An arginine stands at one edge of this site, beside a lysine-bearing loop and a helical face of leucine, valine, threonine and methionine. The target is a PH domain-containing protein from Microbacteriaceae, possibly just one domain of it, and the binder is an 83-residue helical minibinder. All the structures and binding effects described here are computed, and none has been measured.

Target sequence: MKNTDEINEWLSELKSERKSLVTKQMVLGNTGAMGALTWVLDTKADDEAVRLKINELEVKRNESMADEMAGVGYGAMIEALKWVLRPQ

Starting binder: DSISELADVRNEFKNEIKEIFKEKKAKGKKSKFTEEELEELEDLLYDYMDKLFAKALIQGKIDPEEIRKKIREAIDKVKAILQ

The two are predicted to dock like this:
């Protein structure tokens, strides 16, 4: 699982990009990733908590299949949490 | 829908924040704030706005009107500081 320094490094990169985002998809991608990463830090989530959150978000994404923008947002959050679960 | 509206809200405020600080930076030596201080204030507004949006997404509790109100209040406070 990624450590706090690695998560904060990616958060810093997301913040550096935020002023140049043009499309709704880019905004939701950026904000979704920030949401997932800050949630991990704020709740001090362990591997199990992160896996449970991915499952919850996948259910919500499936329930929102007709909403393209919801799919982009949930997708970005899920991918960020999968990255957190990867070993260093 | 609410998620699409959130992205629109974020871009609207991004454009407003950009214009506020562009005007203040253009004043140069006439400003009571350094360029670095102006950038710090701008970054604080972005941090607050993005924290509100990020939290709304991960929790799945999106109220665009409440978010607009909070961001408007924050912008108005910063504009008063910049006076």
């Amino acid at each position: 699982m990624k450590n706090t320094d690695e998560i904060n490094e990616w958060l810093s990169e997301l913040k550096s990009e935020r002023k140049s985002l043009v499309t709704k998809q880019m905004v939701l991608g950026n904000t979704g990733a920030m949401g997932a990463l800050t949630w991990v830090l704020d709740t001090k989530a362990d591997d199990e908590a992160v896996r449970l959150k991915i499952n919850e978000l996948e259910v919500k994404r499936n329930e929102s299949m007709a909403d393209e923008m919801a799919g982009v947002g949930y997708g970005a959050m899920i991918e960020a949490l999968k990255w957190v679960l990867r070993p260093q | 829908d609410s998620i699409s509206e959130l992205a629109d809200v974020r871009n609207e405020f991004k454009n407003e924040i950009k214009e506020i600080f562009k005007e203040k930076k253009a004043k140069g030596k006439k400003s009571k704030f350094t360029e670095e201080e102006l950038e710090e204030l701008e970054d604080l507004l972005y941090d607050y706005m993005d924290k509100l949006f990020a939290k709304a997404l991960i929790q799945g509790k999106i109220d665009p009107e409440e978010i607009r109100k909070k961001i408007r209040e924050a912008i108005d406070k910063v504009k008063a500081i910049l006076q």

The binder starts out using its first two helices. On helix 1, Ile3 rests against target Leu28, Met69 and Ala70, while Ser4 and Asp8 engage target Lys24. On helix 2, Asp43, Asp47 and Asp50 gather around target Arg18 and Lys19, and Leu57 and Ile58 meet a largely nonpolar surface. Each mutant is built on the working design, the best one up to that point, and compared with it. Substitutions are always in the binder.

Against the target, Phe53→Tyr makes for a worse predicted binder. Phe53 only grazes target Thr31, and with tyrosine the complex can no longer be modelled reliably. The added hydroxyl may land where it has no hydrogen-bond partner, though such a faint original contact says little about the cause. Phe53 stays.

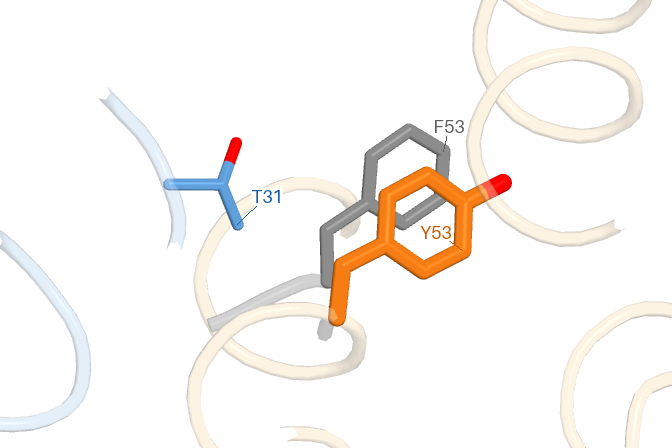
Phe53→Tyr near target Thr31, with the old side chain in gray, the new one in orange and the target's residues in blue. The close-ups each come from a single predicted structure, whose polar contacts are dashed; the description keeps to bonds found in a majority of the models.

Once Glu42→Trp is made, the binder is expected to grip more loosely than the working design does. Glu42, on helix 2, merely brushes target Lys19. The indole lies against that lysine, and binder Glu39 picks up a salt bridge to it. These gains don't explain the setback, although removing an acid beside a lysine may play a part. The mutant is dropped.

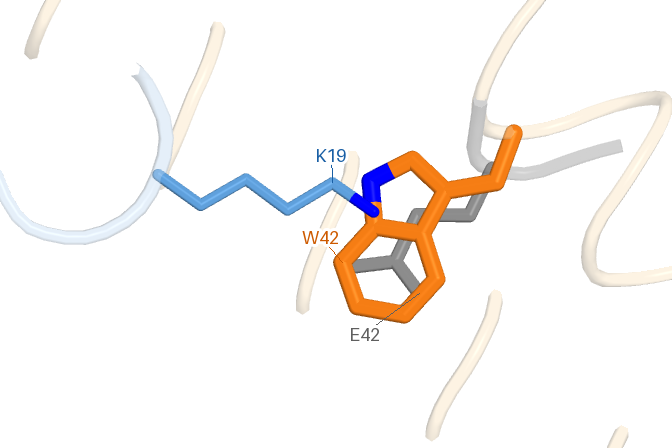
Glu42→Trp beside target Lys19.

Ser4→Ala with Asn11→His yields a binder predicted to grip far less firmly. Ser4 hydrogen-bonds to target Lys24 and touches Met69, while Asn11 sits at the fringe of target Leu21, Val22 and Val27. The mutant has no dependable docked structure. Alanine cannot make the side-chain hydrogen bond, and histidine may fit poorly by the loop, but the two effects can't be separated. Neither substitution is kept.

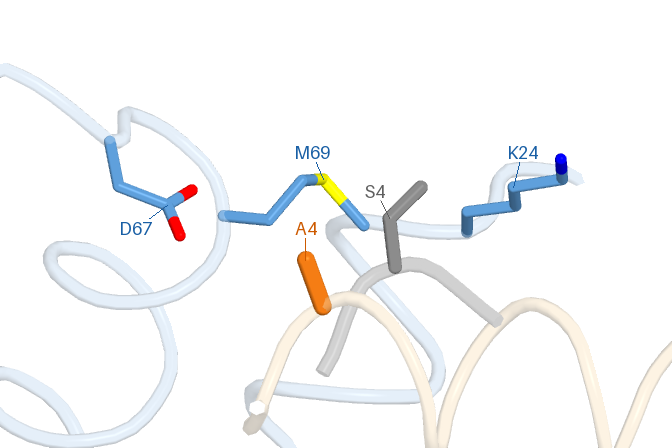
Ser4→Ala with target Lys24, Asp67 and Met69.

Asp43→Pro plus Asp47→Asn makes for a much worse binder in the prediction. Asp43 forms a salt bridge with target Lys19 and a backbone hydrogen bond to Arg18, and Asp47 pairs with Arg18's charge. With both replaced, the binder's placement becomes uncertain. Two negative charges are gone from a basic patch, and proline may also distort helix 2, so either could be responsible. Both aspartates remain.

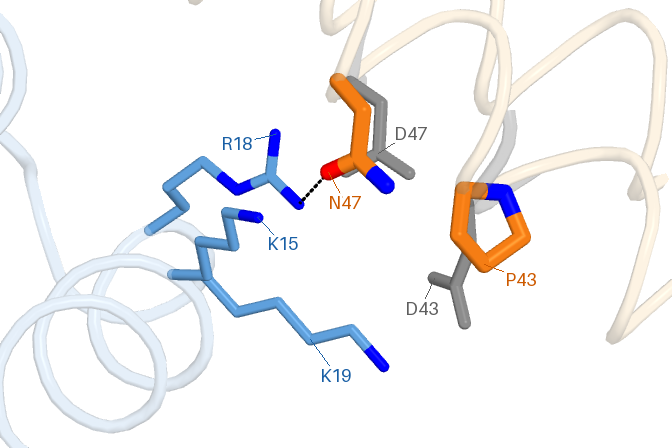
Asp43→Pro and Asp47→Asn with target Lys15, Arg18 and Lys19.

With Asp47→Thr and Leu57→Trp in place, the modelled grip is far looser than the working design's. Asp47 holds target Arg18, and binder Leu57 nestles among target Leu28, Thr31 and Met77. No trustworthy complex emerges for the mutant. Threonine cannot form the salt bridge and tryptophan may be too big for the leucine's niche, but the blame can't be assigned, and the pair is discarded.

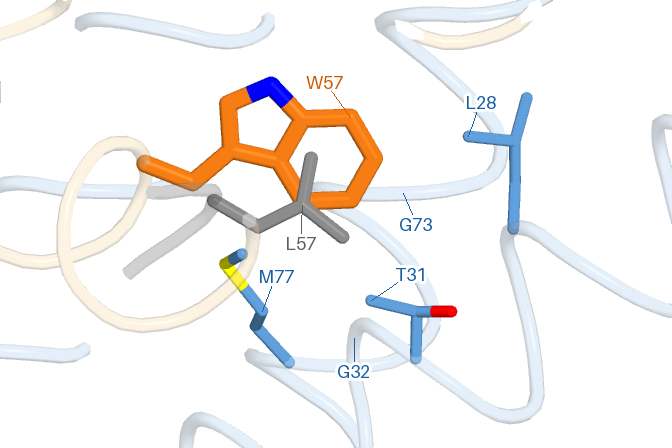
Leu57→Trp with target Leu28, Thr31, Gly32, Gly73 and Met77.

Leu57→Glu alone yields a binder expected to hold the target less firmly. Again the binding arrangement is uncertain, so the glutamate has no contacts to read. Burying a carboxylate against target Leu28 and Met77 would cost it its water without offering a countercharge. Together with the tryptophan mutant, this suggests a spot suited to a medium-sized hydrophobic side chain, and Leu57 stays.

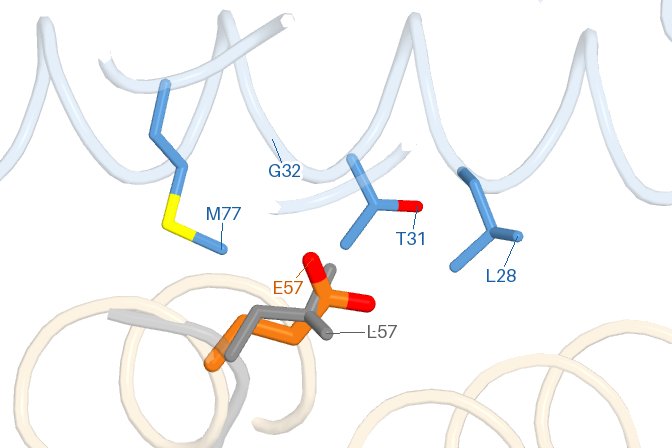
Leu57→Glu with target Leu28, Thr31, Gly32 and Met77.

Glu42→Tyr together with Ala54→Tyr makes for a worse computed binder. Glu42 is on the outskirts of target Lys19, whereas Ala54 lies directly against target Met34. The mutant settles into no convincing orientation. A tyrosine replacing that small methyl group could push the helices apart, but an aromatic at position 42 has already fared poorly alone. Both are set aside.

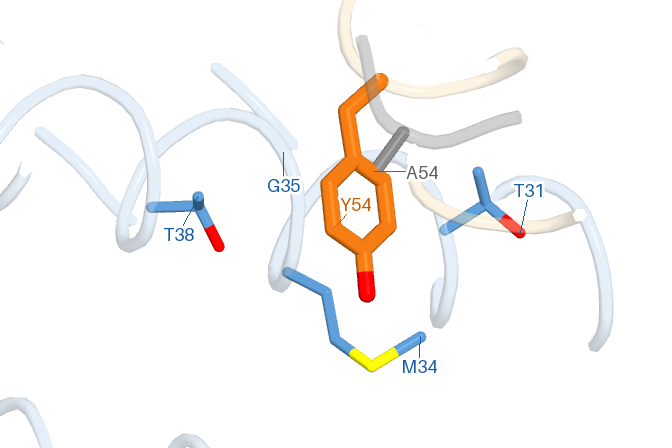
Ala54→Tyr with target Thr31, Met34, Gly35 and Thr38.

Once Arg10→Tyr and Tyr46→Phe are made, the binder is predicted to grip far more tightly. Arg10 lies against target Arg18 and Val27 and hydrogen-bonds to the Arg18 backbone, whereas Tyr10 covers target Val27 and Thr31. Phe46 keeps the old ring's contacts with target Arg18 and Lys19. Elsewhere, binder Asn11 and Lys18 gain hydrogen bonds to the backbone of target Val22 and Lys19 respectively, and Glu42 settles against Lys19.

Taking a positive charge away from target Arg18 and laying a ring over the neighbouring helix is a plausible explanation, though losing the hydroxyl at position 46 could matter too. Both substitutions enter the working design.

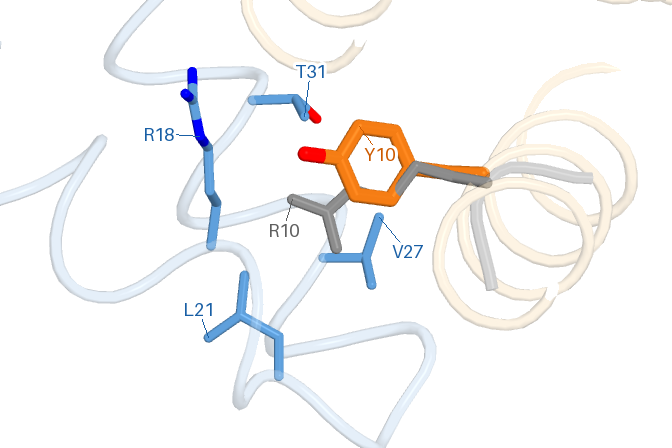
Arg10→Tyr with target Arg18, Leu21, Val27 and Thr31.

Asn11→Gln with Lys18→Met yields a binder with a firmer predicted grip. Asn11 hydrogen-bonds to the backbone of target Val22. The longer glutamine reaches the backbone of both Leu21 and Val22 and also leans on Val27. Binder Met18 trades the lysine's backbone hydrogen bond for a nonpolar contact with target Lys19, and Asp43 loses its salt bridge there. Better reach and one less positive charge near the loop may both help. The pair is carried forward.

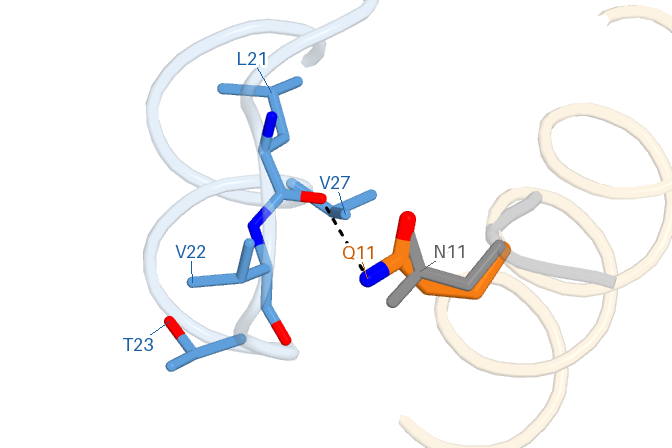
Asn11→Gln with target Leu21, Val22, Thr23 and Val27.

Against the target, Tyr10→Leu plus Glu42→Lys makes for a far worse predicted binder. Leucine still touches target Val27 and Thr31, but Lys42 gives up the contact and salt bridge that Glu42 by now makes with target Lys19. Binder Glu39 takes over the bridge, and Gln11 and Leu57 gain contacts. On helix 1, however, Ser4 lets go of target Lys24, and Ala7 of Lys24 and Leu28. Charge repulsion, a smaller side chain at position 10, or both could be at work. The working design is unchanged.

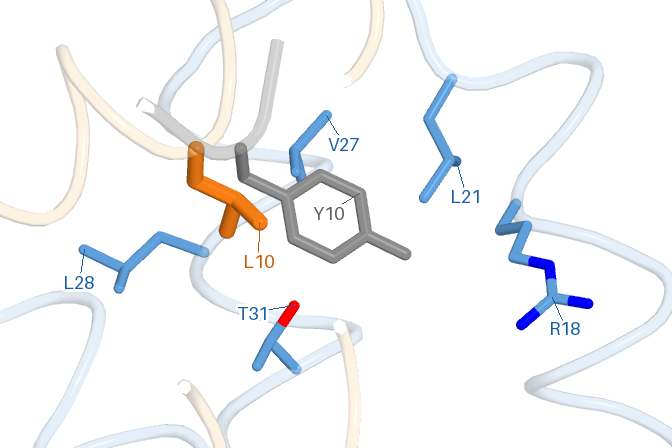
Tyr10→Leu with target Arg18, Leu21, Val27, Leu28 and Thr31.

After Ile58→Phe, the binder is expected to hold on more loosely. Ile58, on helix 2, fits against target Gly35, Ala36, Trp39, Lys53 and Met77, and its backbone hydrogen-bonds to that lysine. Phenylalanine keeps those neighbours and adds target Leu57 and Leu81, but the hydrogen bond disappears, as does binder Asp1's contact with target Asp67. The ring probably shifts the backbone to make room for itself. Isoleucine is retained.

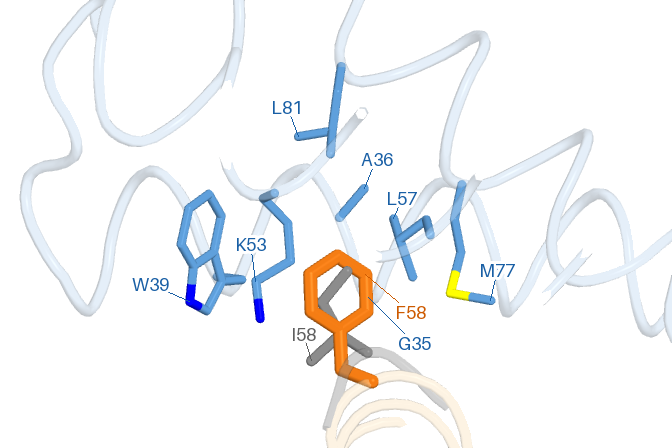
Ile58→Phe with target Gly35, Ala36, Trp39, Lys53, Leu57, Met77 and Leu81.

Asp1→Ser yields a binder that grips more firmly in the model. At the binder's N-terminus, Asp1 presses close to target Asp67, putting two negative charges together. Serine hydrogen-bonds to that aspartate instead, and binder Leu57 gains a contact with target Leu28. Turning a repulsion into a hydrogen bond is the likely reason, and Ser1 joins the working design.

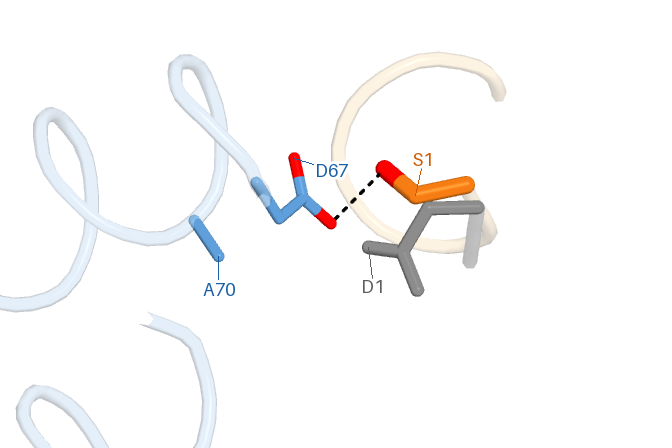
Asp1→Ser with target Asp67 and Ala70.

Ile58→Phe, now on the Ser1 background, makes for a worse predicted binder. The ring touches the same target residues as isoleucine, and the backbone hydrogen bond to target Lys53 is again lost. No other contact is lost this time, which points to a local problem of fit. The substitution is not kept.

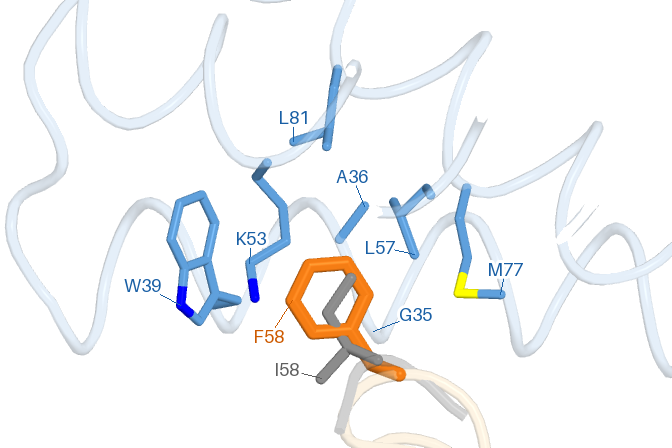
Ile58→Phe among target Gly35, Ala36, Trp39, Lys53, Leu57, Met77 and Leu81.

Once Ser2→Leu is made, the binder should, by prediction, grip about as tightly as the working design. Neither side chain makes lasting contact with the target from this spot at the start of helix 1, so the extra hydrophobic surface apparently has nothing to cover. Ser2 stays.

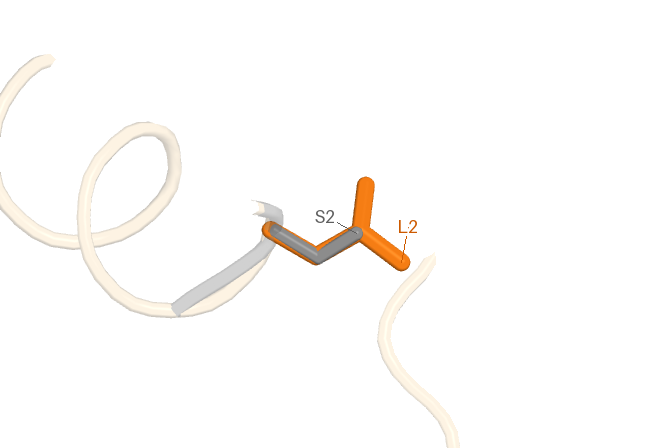
Ser2→Leu, with no target residue near enough to draw.

Ser4→Glu yields a binder whose computed grip is about as firm. Serine's hydrogen bond to target Lys24 becomes a salt bridge, with glutamate lying along the lysine and still touching Met69. Meanwhile binder Lys14 loses its hydrogen bond to the backbone of target Leu21. Lys24 already has binder Asp8 as a partner, so another acid may add little. Serine is kept.

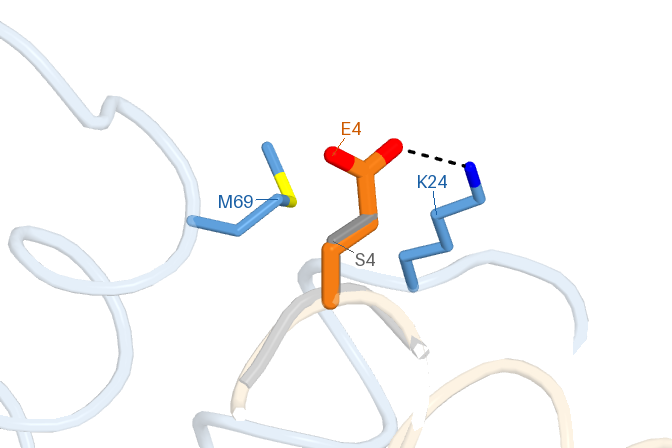
Ser4→Glu with target Lys24 and Met69.

Gly28→Ala combined with Ile58→Phe makes for a worse binder in the calculation. Binder position 28 is in a loop and stays clear of the target with either residue. Phe58 extends to target Leu81 but forfeits the backbone bond to Lys53. The result resembles that of phenylalanine alone, making it the likelier cause, and neither substitution is adopted.

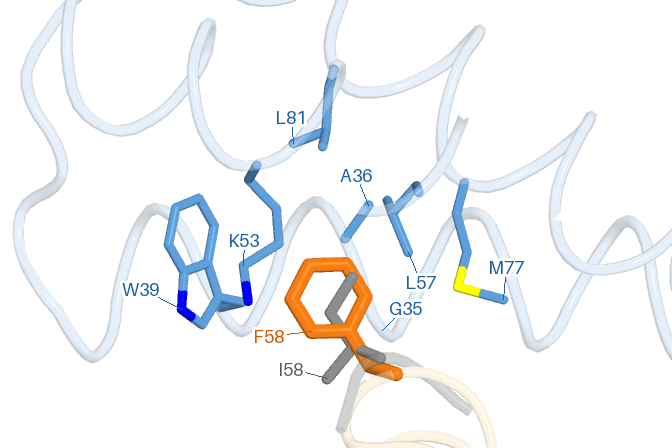
Ile58→Phe beside target Gly35, Ala36, Trp39, Lys53, Leu57, Met77 and Leu81.

With Lys14→Ala, the predicted grip is about as tight as before. Binder Lys14 rests against target Lys19 and hydrogen-bonds to the Leu21 backbone. Alanine does neither, and Gln11 also loses its bond to Leu21. In exchange, Tyr10 meets target Leu21 and Asp43 makes a backbone hydrogen bond to target Arg18. These gains, or the removal of a positive charge near Lys19, may offset the losses. Lys14 remains, though it looks dispensable.

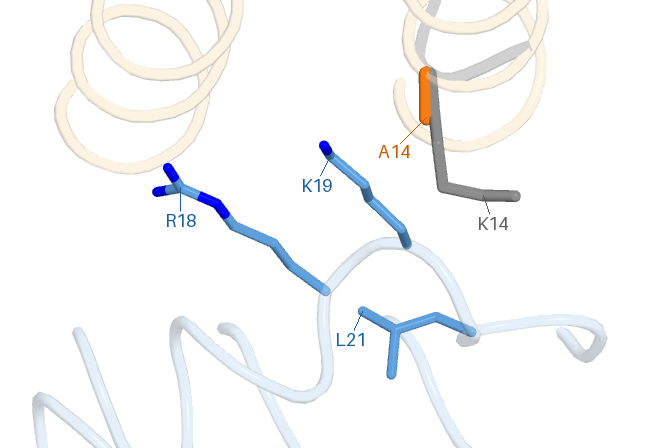
Lys14→Ala with target Arg18, Lys19 and Leu21.

Leu6→Phe with Ile58→Phe yields a binder expected to grip less firmly. Leu6 has no regular partner on the target, and Phe6 reaches target Thr31. However, binder Tyr10 loses Thr31, Ile3 loses target Tyr74 and Ser4 loses Met69, suggesting that helix 1 is nudged aside. Asp43 gains a backbone bond to target Arg18, while Phe58 again lacks the one to Lys53. Phe6's own effect can't be isolated, and the mutant is dropped.

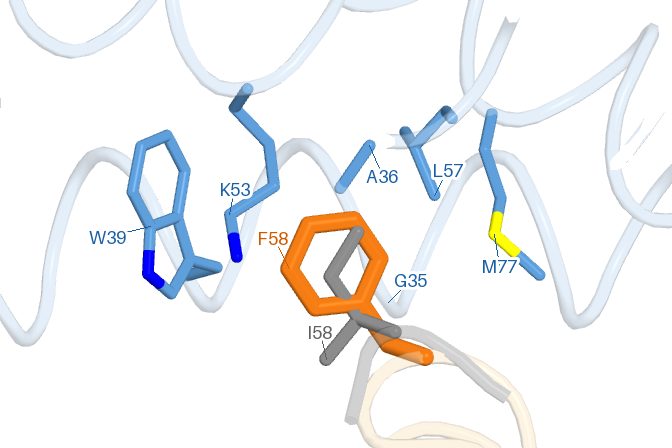
Ile58→Phe with target Gly35, Ala36, Trp39, Lys53, Leu57 and Met77.

Against the target, Ile58→Phe plus Glu66→Lys makes for a worse modelled binder. Position 66, on helix 3, does not engage the target with either charge. Phe58 keeps isoleucine's neighbours without the backbone bond to target Lys53, and binder Ile3 slips off target Tyr74. The phenylalanine is probably enough to account for the result, and both substitutions are left out.

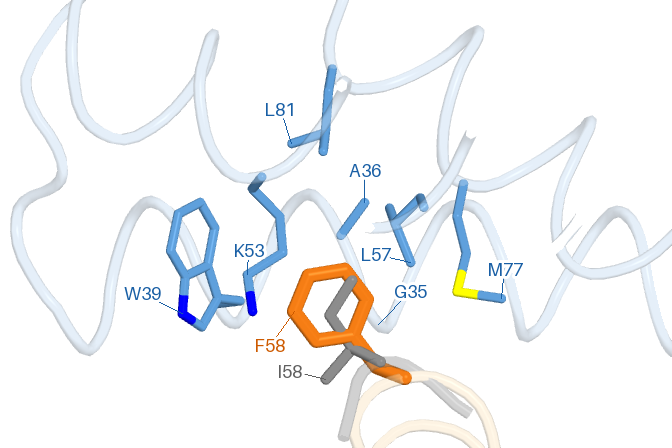
Ile58→Phe shown with target Gly35, Ala36, Trp39, Lys53, Leu57, Met77 and Leu81.

The best design overall carries Asp1→Ser, Arg10→Tyr, Asn11→Gln, Lys18→Met and Tyr46→Phe. It is predicted to bind far better than the starting binder, and its interface is modelled with confidence.

Final binder: SSISELADVYQEFKNEIMEIFKEKKAKGKKSKFTEEELEELEDLLFDYMDKLFAKALIQGKIDPEEIRKKIREAIDKVKAILQ

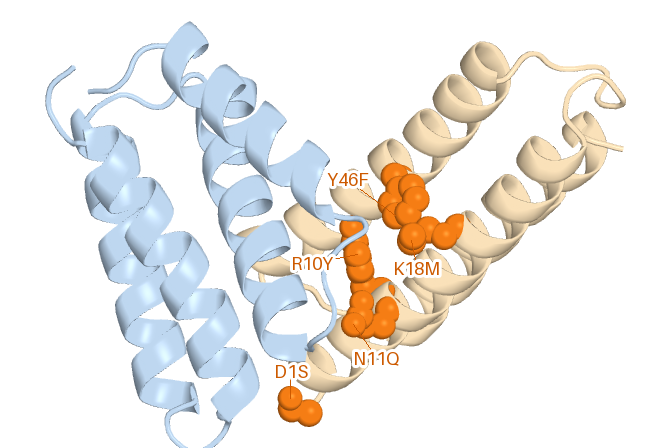
The final complex, with the target in pale blue, the binder in pale orange and the side chains that differ from the start as orange spheres.

For this target, the predictions favor acids and uncharged side chains around the basic patch. Binder Asp43, Asp47 and Asp50 pair with target Arg18, Asp47 also with Lys15, and Glu42 with Lys19, while Phe46 and Met18 lie along the patch. On helix 1, they favor tyrosine at position 10 over target Val27 and Thr31, and glutamine at 11 to reach the loop backbone, although these, like Phe46 and Met18, arrive only in pairs. Position 1 suits a neutral hydrogen-bond donor for target Asp67. Asp8, with serine or glutamate at position 4, serves target Lys24.

On the nonpolar face, the predictions favor a close fit from Ile3, Ala7, Phe53, Ala54, Leu57 and Ile58, with the backbone of Ile58 still bonded to target Lys53. They count against an acid at position 1 or 57, tyrosine at 53, tryptophan at 42 and phenylalanine at 58. More tentatively, they also discourage removing acids near target Arg18 and Lys19, or forcing large rings into positions 54 and 57.